# An antibody Fv against a sugar diacid recognition domain

An arginine on one of the target's strands, directly after a pair of loop aspartates, was ringed by side chains and backbone from the starting antibody's CDR-H2. The target was a sugar diacid recognition domain-containing protein from Enterobacterales. All structures and outcomes here were computed, and no affinity was measured.

Target sequence: MIITTALANEIVARAMAIIHHNVNVIDHHGQIIASGERHRIGEQHEVAREVIRTGKRICINNAAEAARFHNVHPGITHPIIYDDRVVMLVGISGDPAALSRYAELSVLTAELLVRPALEMRET

Starting Fv: VH: QVQLQESGPGLVKPSETLSLTCSVSGASITDGSWIWIRQPAGKGLEWIGRFDYDLGPEYNPSLRSRVTMSVDTSKNQFSLKLTSVTAADTAVYYCARSLHDRRINIRRQYWGQGTLVTVSS VL: DIQMTQSPATLSASVGDRVSITCRASQSVDFYVAWYQQKPGKAPKLLIYKASNLASGVPSRFSGSGSGSEFTLTISSLQPDDFAIYYCQQTLFIDKTFGQGTKVEIK

Folding the sequences together gives this model.
């Protein structure tokens, strides 16, 4: 695993200090590896798997849309891209219409923490 | 000097599997990103997929159901399989390596010469 | 699906001319655009990555600019070796879409 549990937990902690919504860190296999909701760790995230497949972020706007997927809540699922590839994802729970700027901040937080770790594995 | 060479059958029958191998010298298949791209005669380029040793494959969604990429580290080879081929799969197939040299912060790419695969009955 | 639309389709120019090729994405790709050069019978050659960075071994007369949905490849003083087909590629979304190509030919 390129993204360690310690790094994933730091991303969640720093993002949630800024925003007051649950944040999930999801690996490139679609597994939640860190979350503000600890019971979610280890679950497969079906929307994240679709984002990995397409490279496009996905918004789930309400419970009805979420119900079409297993273990998915309303929110935004956003890929983190390094060297033109999805290397992890950040999920933020809540109403996507209200979350857009918070999603941008969480993605930036993840990118800033992840990029040095990925660059070290290449040396 | 890094060198890449595509090999495989030039002719494949419809509904069968197209199999190509990229043989690599001068670099380890475990380092960098390994890419397949194709080009039908007189047309543009199509990205097929990429393989990073630590992350595994990533495929173009238009081909995902039919494409598999793999590596053989003992032979230092990177392979492509495309199932259920039709005439639309006739193209020149290129393998390529892409890496970012962090010491001087520059991207390098290495390409095979390309191999024509014709799908015909 | 992301569409990458290049213009012009063909560009006639003389050695020494400054030429520009544009590429428009159907939605924002941030700075994730690459440019390639291809000559007949040859593999593509990477010129530019992440909109504006020169790849290894690429002459400084090549430059790239743009972000979001509109990108430009510029050749500041066209050389005989530069007559080729040029492709843009978006590299943000997983389909990694190429533009349809721009042929640069001798006037």
């Amino acid at each position: 695993m390129i993204i360690t549990t310690a790094l994933a937990n730091e991303i969640v902690a720093r993002a949630m200090a800024i925003i007051h919504h649950n944040v999930n860190v999801i690996d490139h296999h679609g597994q939640i590896i860190a979350s503000g909701e600890r019971h979610r760790i280890g679950e497969q995230h079906e929307v994240a798997r679709e984002v990995i497949r397409t490279g496009k972020r996905i918004c789930i706007n309400n419970a009805a849309e979420a119900a079409r997927f297993h273990n998915v809540h309303p929110g935004i699922t956003h890929p983190i891209i390094y060297d033109d590839r999805v290397v992890m994802l950040v999920g933020i729970s809540g109403d996507p219409a209200a979350l857009s700027r918070y999603a941008e901040l969480s993605v930036l937080t993840a990118e800033l923490l992840v990029r040095p770790a990925l660059e070290m594995r290449e040396t | 000097q890094v060198q890449l060479q595509e090999s495989g059958p030039g002719l494949v029958k419809p509904s069968e599997t197209l199999s190509l191998t990229c043989s690599v010298s001068g670099a380890s298949i475990t380092d960098g990103s390994w890419i397949w791209i194709r080009q039908p005669a007189g047309k543009g380029l199509e990205w097929i997929g990429r393989f990073d040793y630590d992350l595994g494959p990533e495929y173009n969604p238009s081909l995902r159901s039919r494409v598999t990429m793999s590596v053989d580290t003992s032979k230092n080879q990177f392979s492509l399989k495309l199932t259920s081929v039709t005439a639309a799969d006739t193209a020149v197939y290129y393998c390529a390596r892409s890496l970012h040299d962090r010491r001087i912060n520059i991207r390098r790419q290495y390409w095979g010469q390309g191999t024509l695969v014709t799908v015909s009955s | 699906d992301i569409q990458m639309t290049q213009s012009p389709a063909t560009l006639s120019a003389s050695v020494g001319d400054r030429v520009s090729i544009t590429c428009r994405a159907s939605q924002s790709v941030d700075f994730y655009v690459a440019w390639y050069q291809q000559k007949p019978g040859k593999a593509p050659k990477l010129l530019i990555y992440k909109a504006s960075n020169l790849a290894s071994g690429v002459p400084s007369r090549f430059s790239g600019s743009g972000s979001g949905s509109e990108f430009t490849l510029t050749i500041s003083s066209l050389q005989p070796d530069d007559f080729a087909i040029y492709y843009c590629q978006q590299t943000l979304f997983i389909d990694k879409t190429f533009g349809q190509g721009t042929k640069v030919e001798i006037k």

Numbering runs sequentially along each chain, without an antibody numbering scheme. Each round was compared with the parent sequence, the best design up to that point.

## Around target Asp84 and Arg85

Round 1 made light-chain K96N, replacing a CDR-L3 lysine that hydrogen-bonded to the backbone of target Asp84. The predicted effect was strongly negative, and no reliable binding mode emerged. Asparagine was probably too short to reach, and it lacked a positive charge to complement this acidic loop.

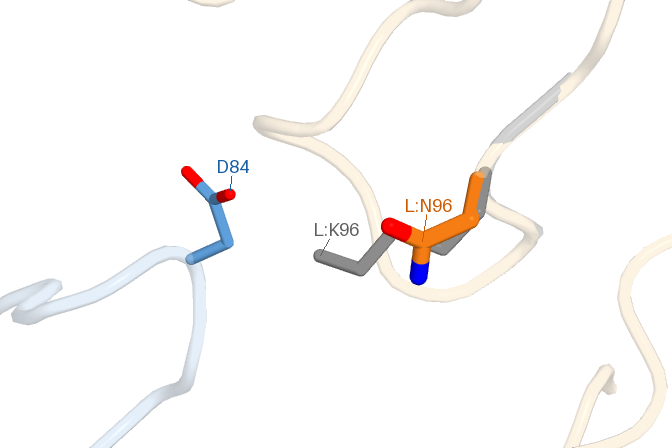
Light-chain K96N overlaid on the parent pose by target Asp84, with the old side chain gray, the new one orange and target residues blue. Each close-up shows one of several predicted models, with close polar atoms joined by dashes; the text follows the consensus of the predictions, so the two can differ.

Round 2 combined heavy-chain R50A and G56R with light-chain Y32A and L92I. Heavy-chain Arg50 had hydrogen-bonded to the target's Asp83 and Asp84 backbone and lain against Arg85, to which the heavy-chain Gly56 backbone also bonded. Both light-chain residues had touched target Ile81. The variant was predicted to bind far more weakly and could not be placed with confidence. No single mutation could be blamed.

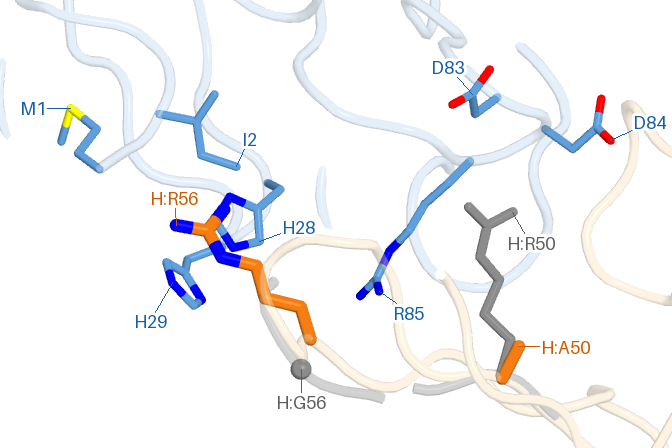
Heavy-chain G56R and R50A overlaid on the parent pose near target His28, Asp83, Asp84 and Arg85.

Round 3 tested heavy-chain G56D alone, at the glycine bonded to target Arg85. Again the predicted effect was strongly negative, with no dependable pose. Although aspartate complements arginine in charge, this turn may have needed glycine's small size or backbone freedom.

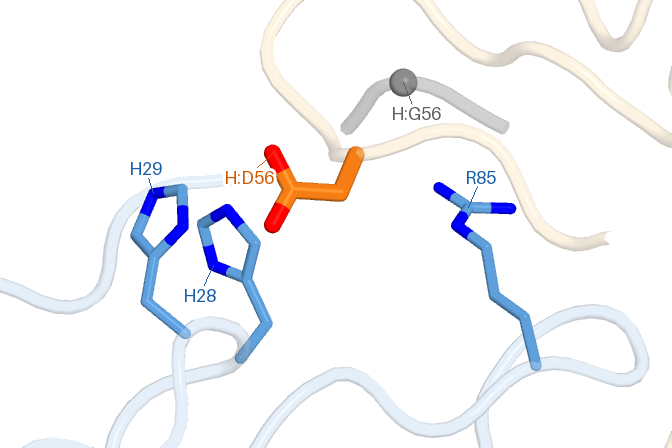
Heavy-chain G56D near target His28, His29 and Arg85.

Round 4 returned to the lysine bonded to target Asp84, with light-chain K96R. This variant was predicted to bind far more tightly and became the parent sequence. Arginine kept the backbone hydrogen bond, and its longer reach and additional donors may have seated the loop better. Elsewhere, heavy-chain Glu58 gained a salt bridge to target Arg85, light-chain Ser28 a backbone bond to target Lys56, and light-chain Leu92 a contact with target Gly55. Heavy-chain Leu55 lost its backbone bond to Arg85.

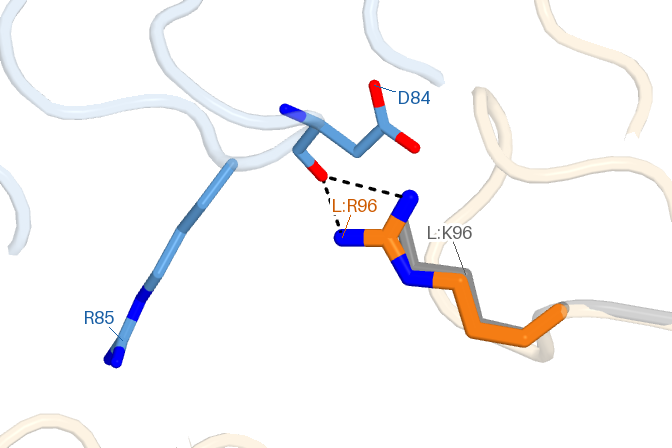
Light-chain K96R by target Asp84 and Arg85, with the old binder overlaid on the new pose.

## The helix bearing target Arg121 and Glu122

In round 5, heavy-chain D31T replaced a CDR-H1 aspartate that grazed target Glu122. The predicted effect was positive, and the mutation was kept. Threonine only brushed target Arg121, so the gain may have come from removing a negative charge near the glutamate.

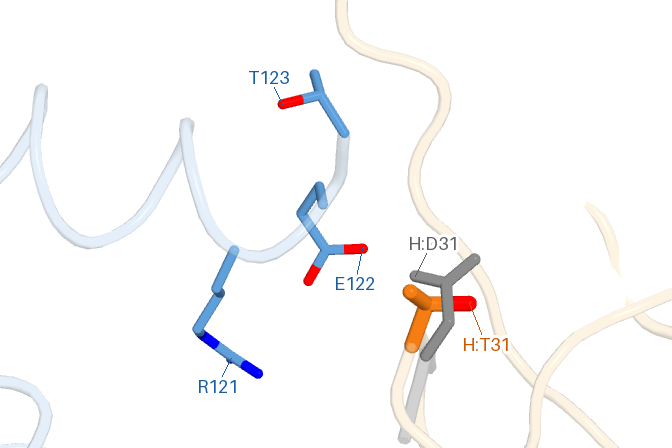
Heavy-chain D31T beside target Arg121, Glu122 and Thr123.

Round 6 introduced heavy-chain D52M, where the aspartate formed salt bridges with target Arg85 and Arg121. Much weaker binding was predicted, and no convincing pose was found. Neutral methionine presumably left both arginines without a charge partner they had relied on.

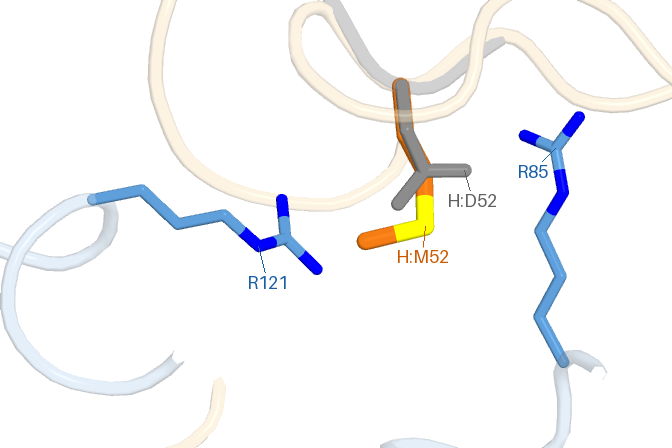
Heavy-chain D52M overlaid on the parent pose near target Arg85 and Arg121.

Round 7 made heavy-chain L99Y at a CDR-H3 leucine resting on target Glu122. The predicted effect was neutral, so leucine stayed. Tyrosine scarcely reached the glutamate, which suggested that this contact contributed little.

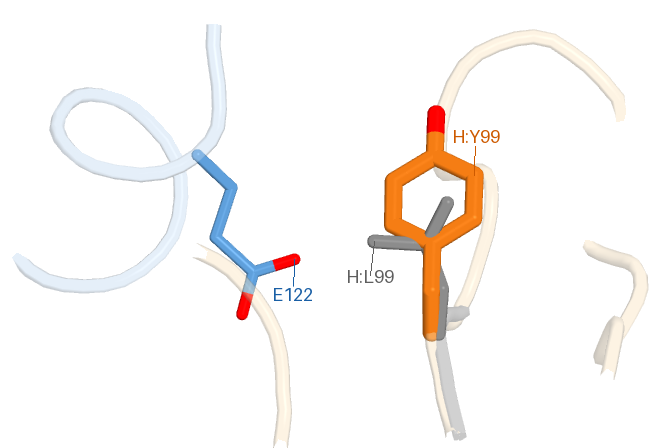
Heavy-chain L99Y next to target Glu122.

## CDR-H2 and the surface around target His28

Round 8 brought together heavy-chain L55F, E58L and R102P and light-chain F93A. On the heavy chain, Leu55 had touched target Ile2, His28 and Arg85, Glu58 had paired with Arg85, and Arg102 had bonded to target Tyr82 and Asp83. Light-chain Phe93 had lain against target Thr54 and Lys56. The combination was predicted to bind more tightly, and all four mutations were carried forward.

Heavy-chain Phe55 spread across target His28, Arg85, Val87 and Leu118, with backbone hydrogen bonds to the first two. Heavy-chain Leu58 still leaned on Arg85, and heavy-chain Pro102 met target Glu119 and Thr123. Light-chain Ala93 kept the Thr54 contact, while light-chain Gln27 gained a hydrogen bond to target Lys56. Broader nonpolar packing may have outweighed the lost salt bridges, but the round could not apportion credit.

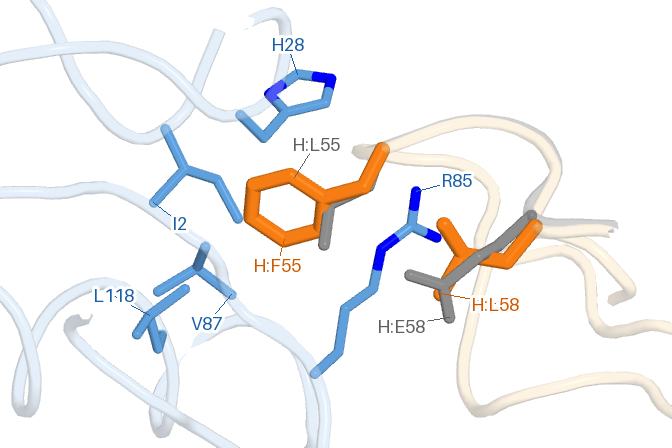
Heavy-chain L55F and E58L among target Ile2, His28, Arg85, Val87 and Leu118.

Round 9 paired heavy-chain F55I and L99I with light-chain S28T and A93L. The old residues had contacted, respectively, the target's His28 and Val87 patch, Glu122, Lys56 and Thr54. The predicted effect was strongly negative, leaving no trustworthy pose. All four replacements were branched and might have fitted poorly, but their effects could not be separated.

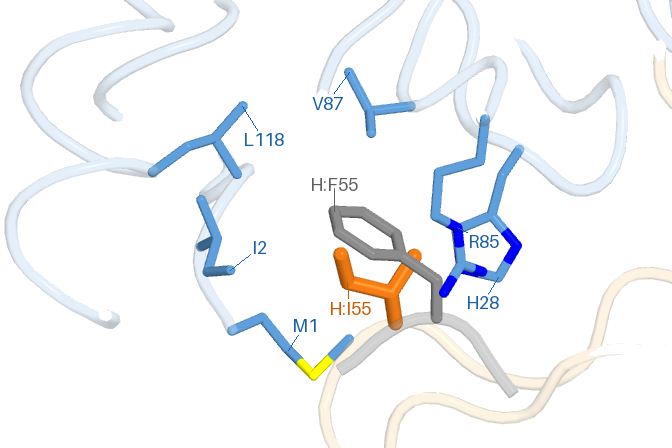
Heavy-chain F55I near target Ile2, His28, Arg85, Val87 and Leu118.

Round 10 reversed a charge with heavy-chain R50D. The arginine had bonded to the backbone of target Asp83 while lying against the like-charged Arg85. Predicted binding was essentially unchanged, and the parent sequence stood. The new aspartate formed a salt bridge with Arg85, but heavy-chain Asp52 switched from that arginine to target Arg121, and heavy-chain Phe55 lost its backbone bond to Arg85. The gains and losses appeared to cancel.

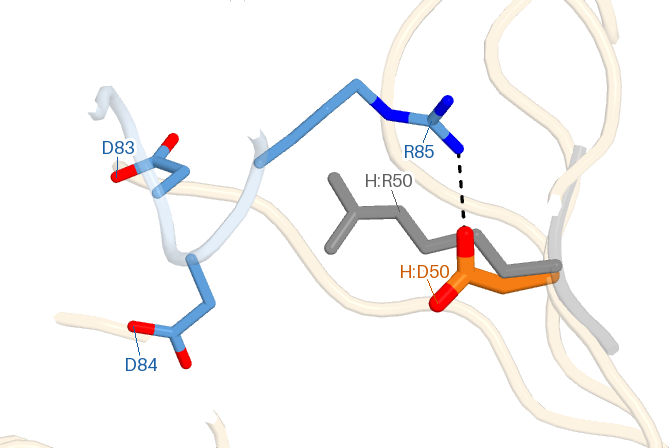
Heavy-chain R50D by target Asp83, Asp84 and Arg85.

Round 11 combined heavy-chain G32L, G56S and L58I with light-chain L92V. Heavy-chain Gly32 had skimmed target Glu122, heavy-chain Gly56 and Leu58 had engaged Arg85, and light-chain Leu92 had covered target Gly55 and Lys56. This set was predicted to bind much more weakly. The new heavy-chain residues made only glancing or unsteady contacts, and the valine kept only Gly55. Heavy-chain Asp54 gained a hydrogen bond to target His28 but lost its salt bridge to Arg121. Replacing the glycine at position 56 was a plausible cause, given round 3, though it was not isolated here.

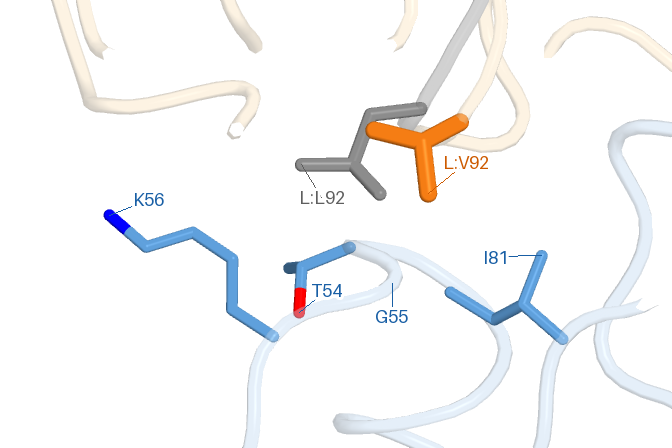
Light-chain L92V near target Thr54, Gly55, Lys56 and Ile81.

## The light-chain face and its heavy-chain neighbors

Round 12 made heavy-chain R103L and R107K and light-chain Y32Q and K50E. On the heavy chain, Arg103 had touched target Thr123, and Arg107 had formed salt bridges with Asp83 and Asp84. On the light chain, Tyr32 had rested on target Ile81, and Lys50 had grazed Asp84. The predicted effect was strongly negative, and the Fv bound in a different pose. The leucine now met target Arg68 and Phe69, the glutamine and glutamate engaged target Arg57, and the lysine found no steady partner. Losing positive charge near the aspartates may have helped dislodge the original arrangement.

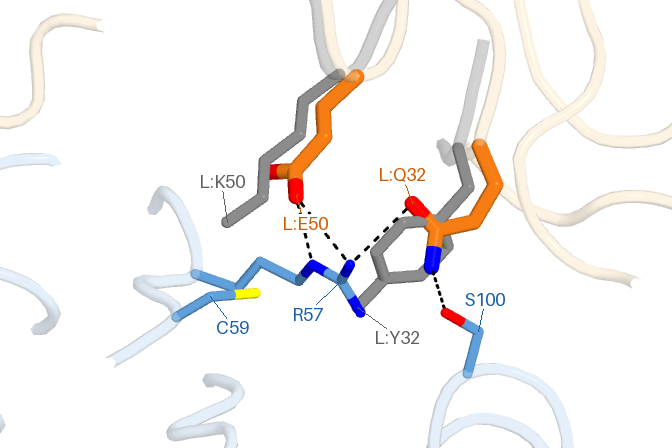
Light-chain Y32Q and K50E near target Arg57, Cys59 and Ser100, with the old binder overlaid on the new pose.

In round 13, light-chain S28Y replaced a serine with a backbone hydrogen bond to target Lys56. It made no real difference to predicted binding and was not kept. The bond survived, probably because it did not depend on the side chain.

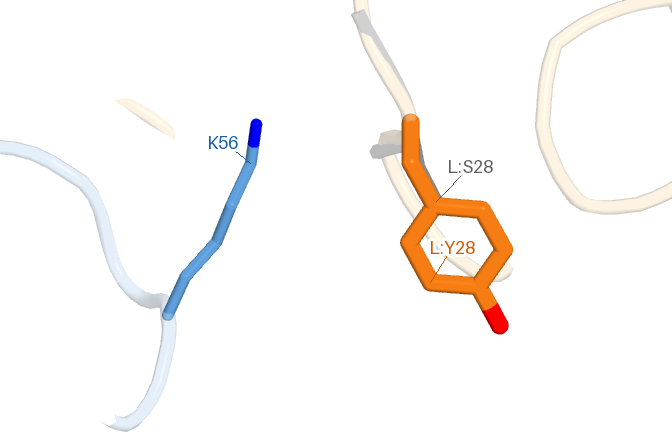
Light-chain S28Y beside target Lys56.

Round 14 tried light-chain A93R at the alanine touching target Thr54. Far weaker binding was predicted. The pose shifted, the arginine held no steady contact, and light-chain Gln27 lost its bond to target Lys56, although heavy-chain Arg50 gained a salt bridge to Asp83. Phenylalanine had been accommodated here earlier, so repulsion from target Arg53 and Lys56 seemed a likelier explanation than size alone.

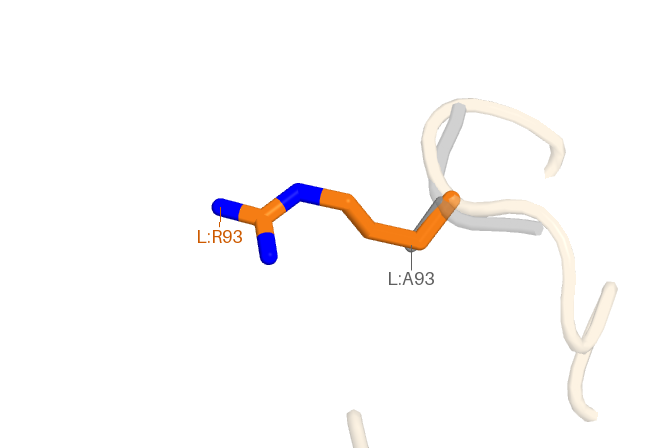
Light-chain A93R, with the old binder overlaid on the new pose and no target residue close enough to draw.

Round 15 used light-chain Y32F to remove the hydroxyl from the ring lying on target Ile81. The predicted effect was negligible, and tyrosine was retained. Phenylalanine made the same contact, suggesting that the hydroxyl was dispensable.

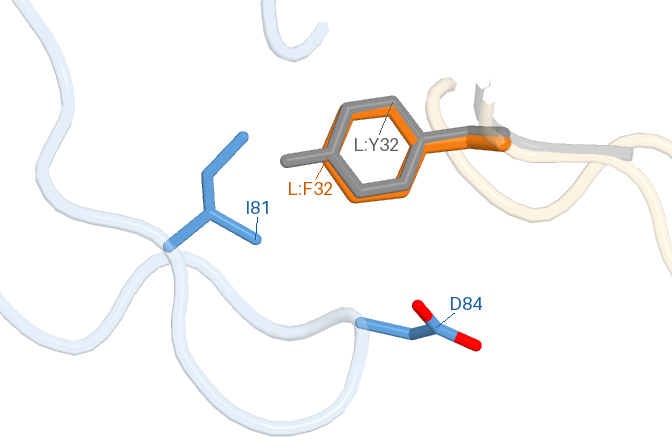
Light-chain Y32F near target Ile81 and Asp84.

Round 16 tested heavy-chain F55I alone, at the ring spanning target His28, Arg85, Val87 and Leu118. The variant was predicted to bind more weakly. Isoleucine touched target Ile2, His28 and Arg85, much as leucine had, but missed Val87 and Leu118 and lost the backbone bond to Arg85. The ring's reach therefore seemed useful. The loss was milder than in round 9, implying that the other mutations had contributed there.

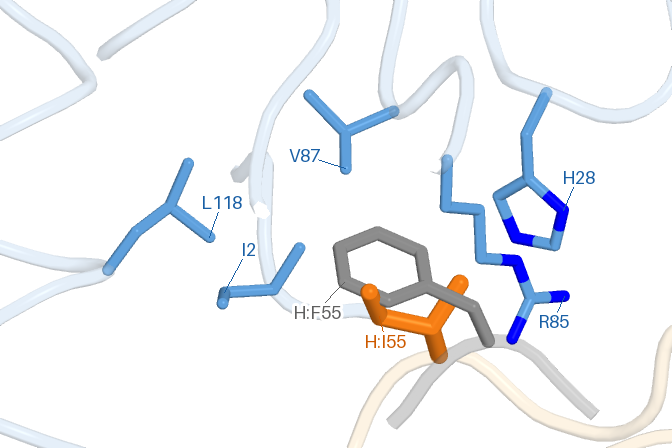
Heavy-chain F55I among target Ile2, His28, Arg85, Val87 and Leu118.

## What the target wants

The best design came from round 8 and carried heavy-chain D31T, L55F, E58L and R102P with light-chain F93A and K96R. It had a confidently modelled interface and was predicted to bind far more tightly than the starting Fv.

Final Fv: VH: QVQLQESGPGLVKPSETLSLTCSVSGASITTGSWIWIRQPAGKGLEWIGRFDYDFGPLYNPSLRSRVTMSVDTSKNQFSLKLTSVTAADTAVYYCARSLHDPRINIRRQYWGQGTLVTVSS VL: DIQMTQSPATLSASVGDRVSITCRASQSVDFYVAWYQQKPGKAPKLLIYKASNLASGVPSRFSGSGSGSEFTLTISSLQPDDFAIYYCQQTLAIDRTFGQGTKVEIK

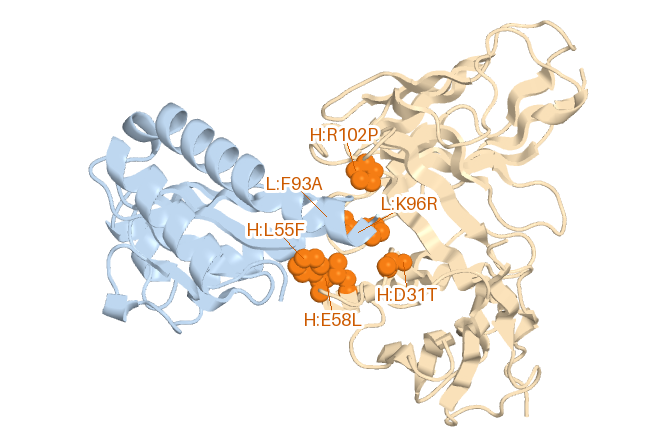
The final complex, with the target pale blue, the binder pale orange and side chains that differ from the start as orange spheres.

The predictions favored an interface centered on target Asp83, Asp84 and Arg85. The aspartate loop was best served by arginine at light-chain 96, with heavy-chain Arg107 supplying salt bridges, though the latter was never tested alone. Around Arg85, they favored aspartate at heavy-chain 52, glycine at 56 and an aromatic ring at 55 reaching target Val87 and Leu118. Near target Glu122, neutral threonine was preferred to aspartate at heavy-chain 31.

Heavy-chain 50 and 99 and light-chain 28 and 32 each tolerated the single substitution tried there. The predictions argued against a short neutral residue at light-chain 96, losing the acid at heavy-chain 52, adding a side chain at heavy-chain 56, and placing arginine at light-chain 93, beside the target's Arg53 and Lys56.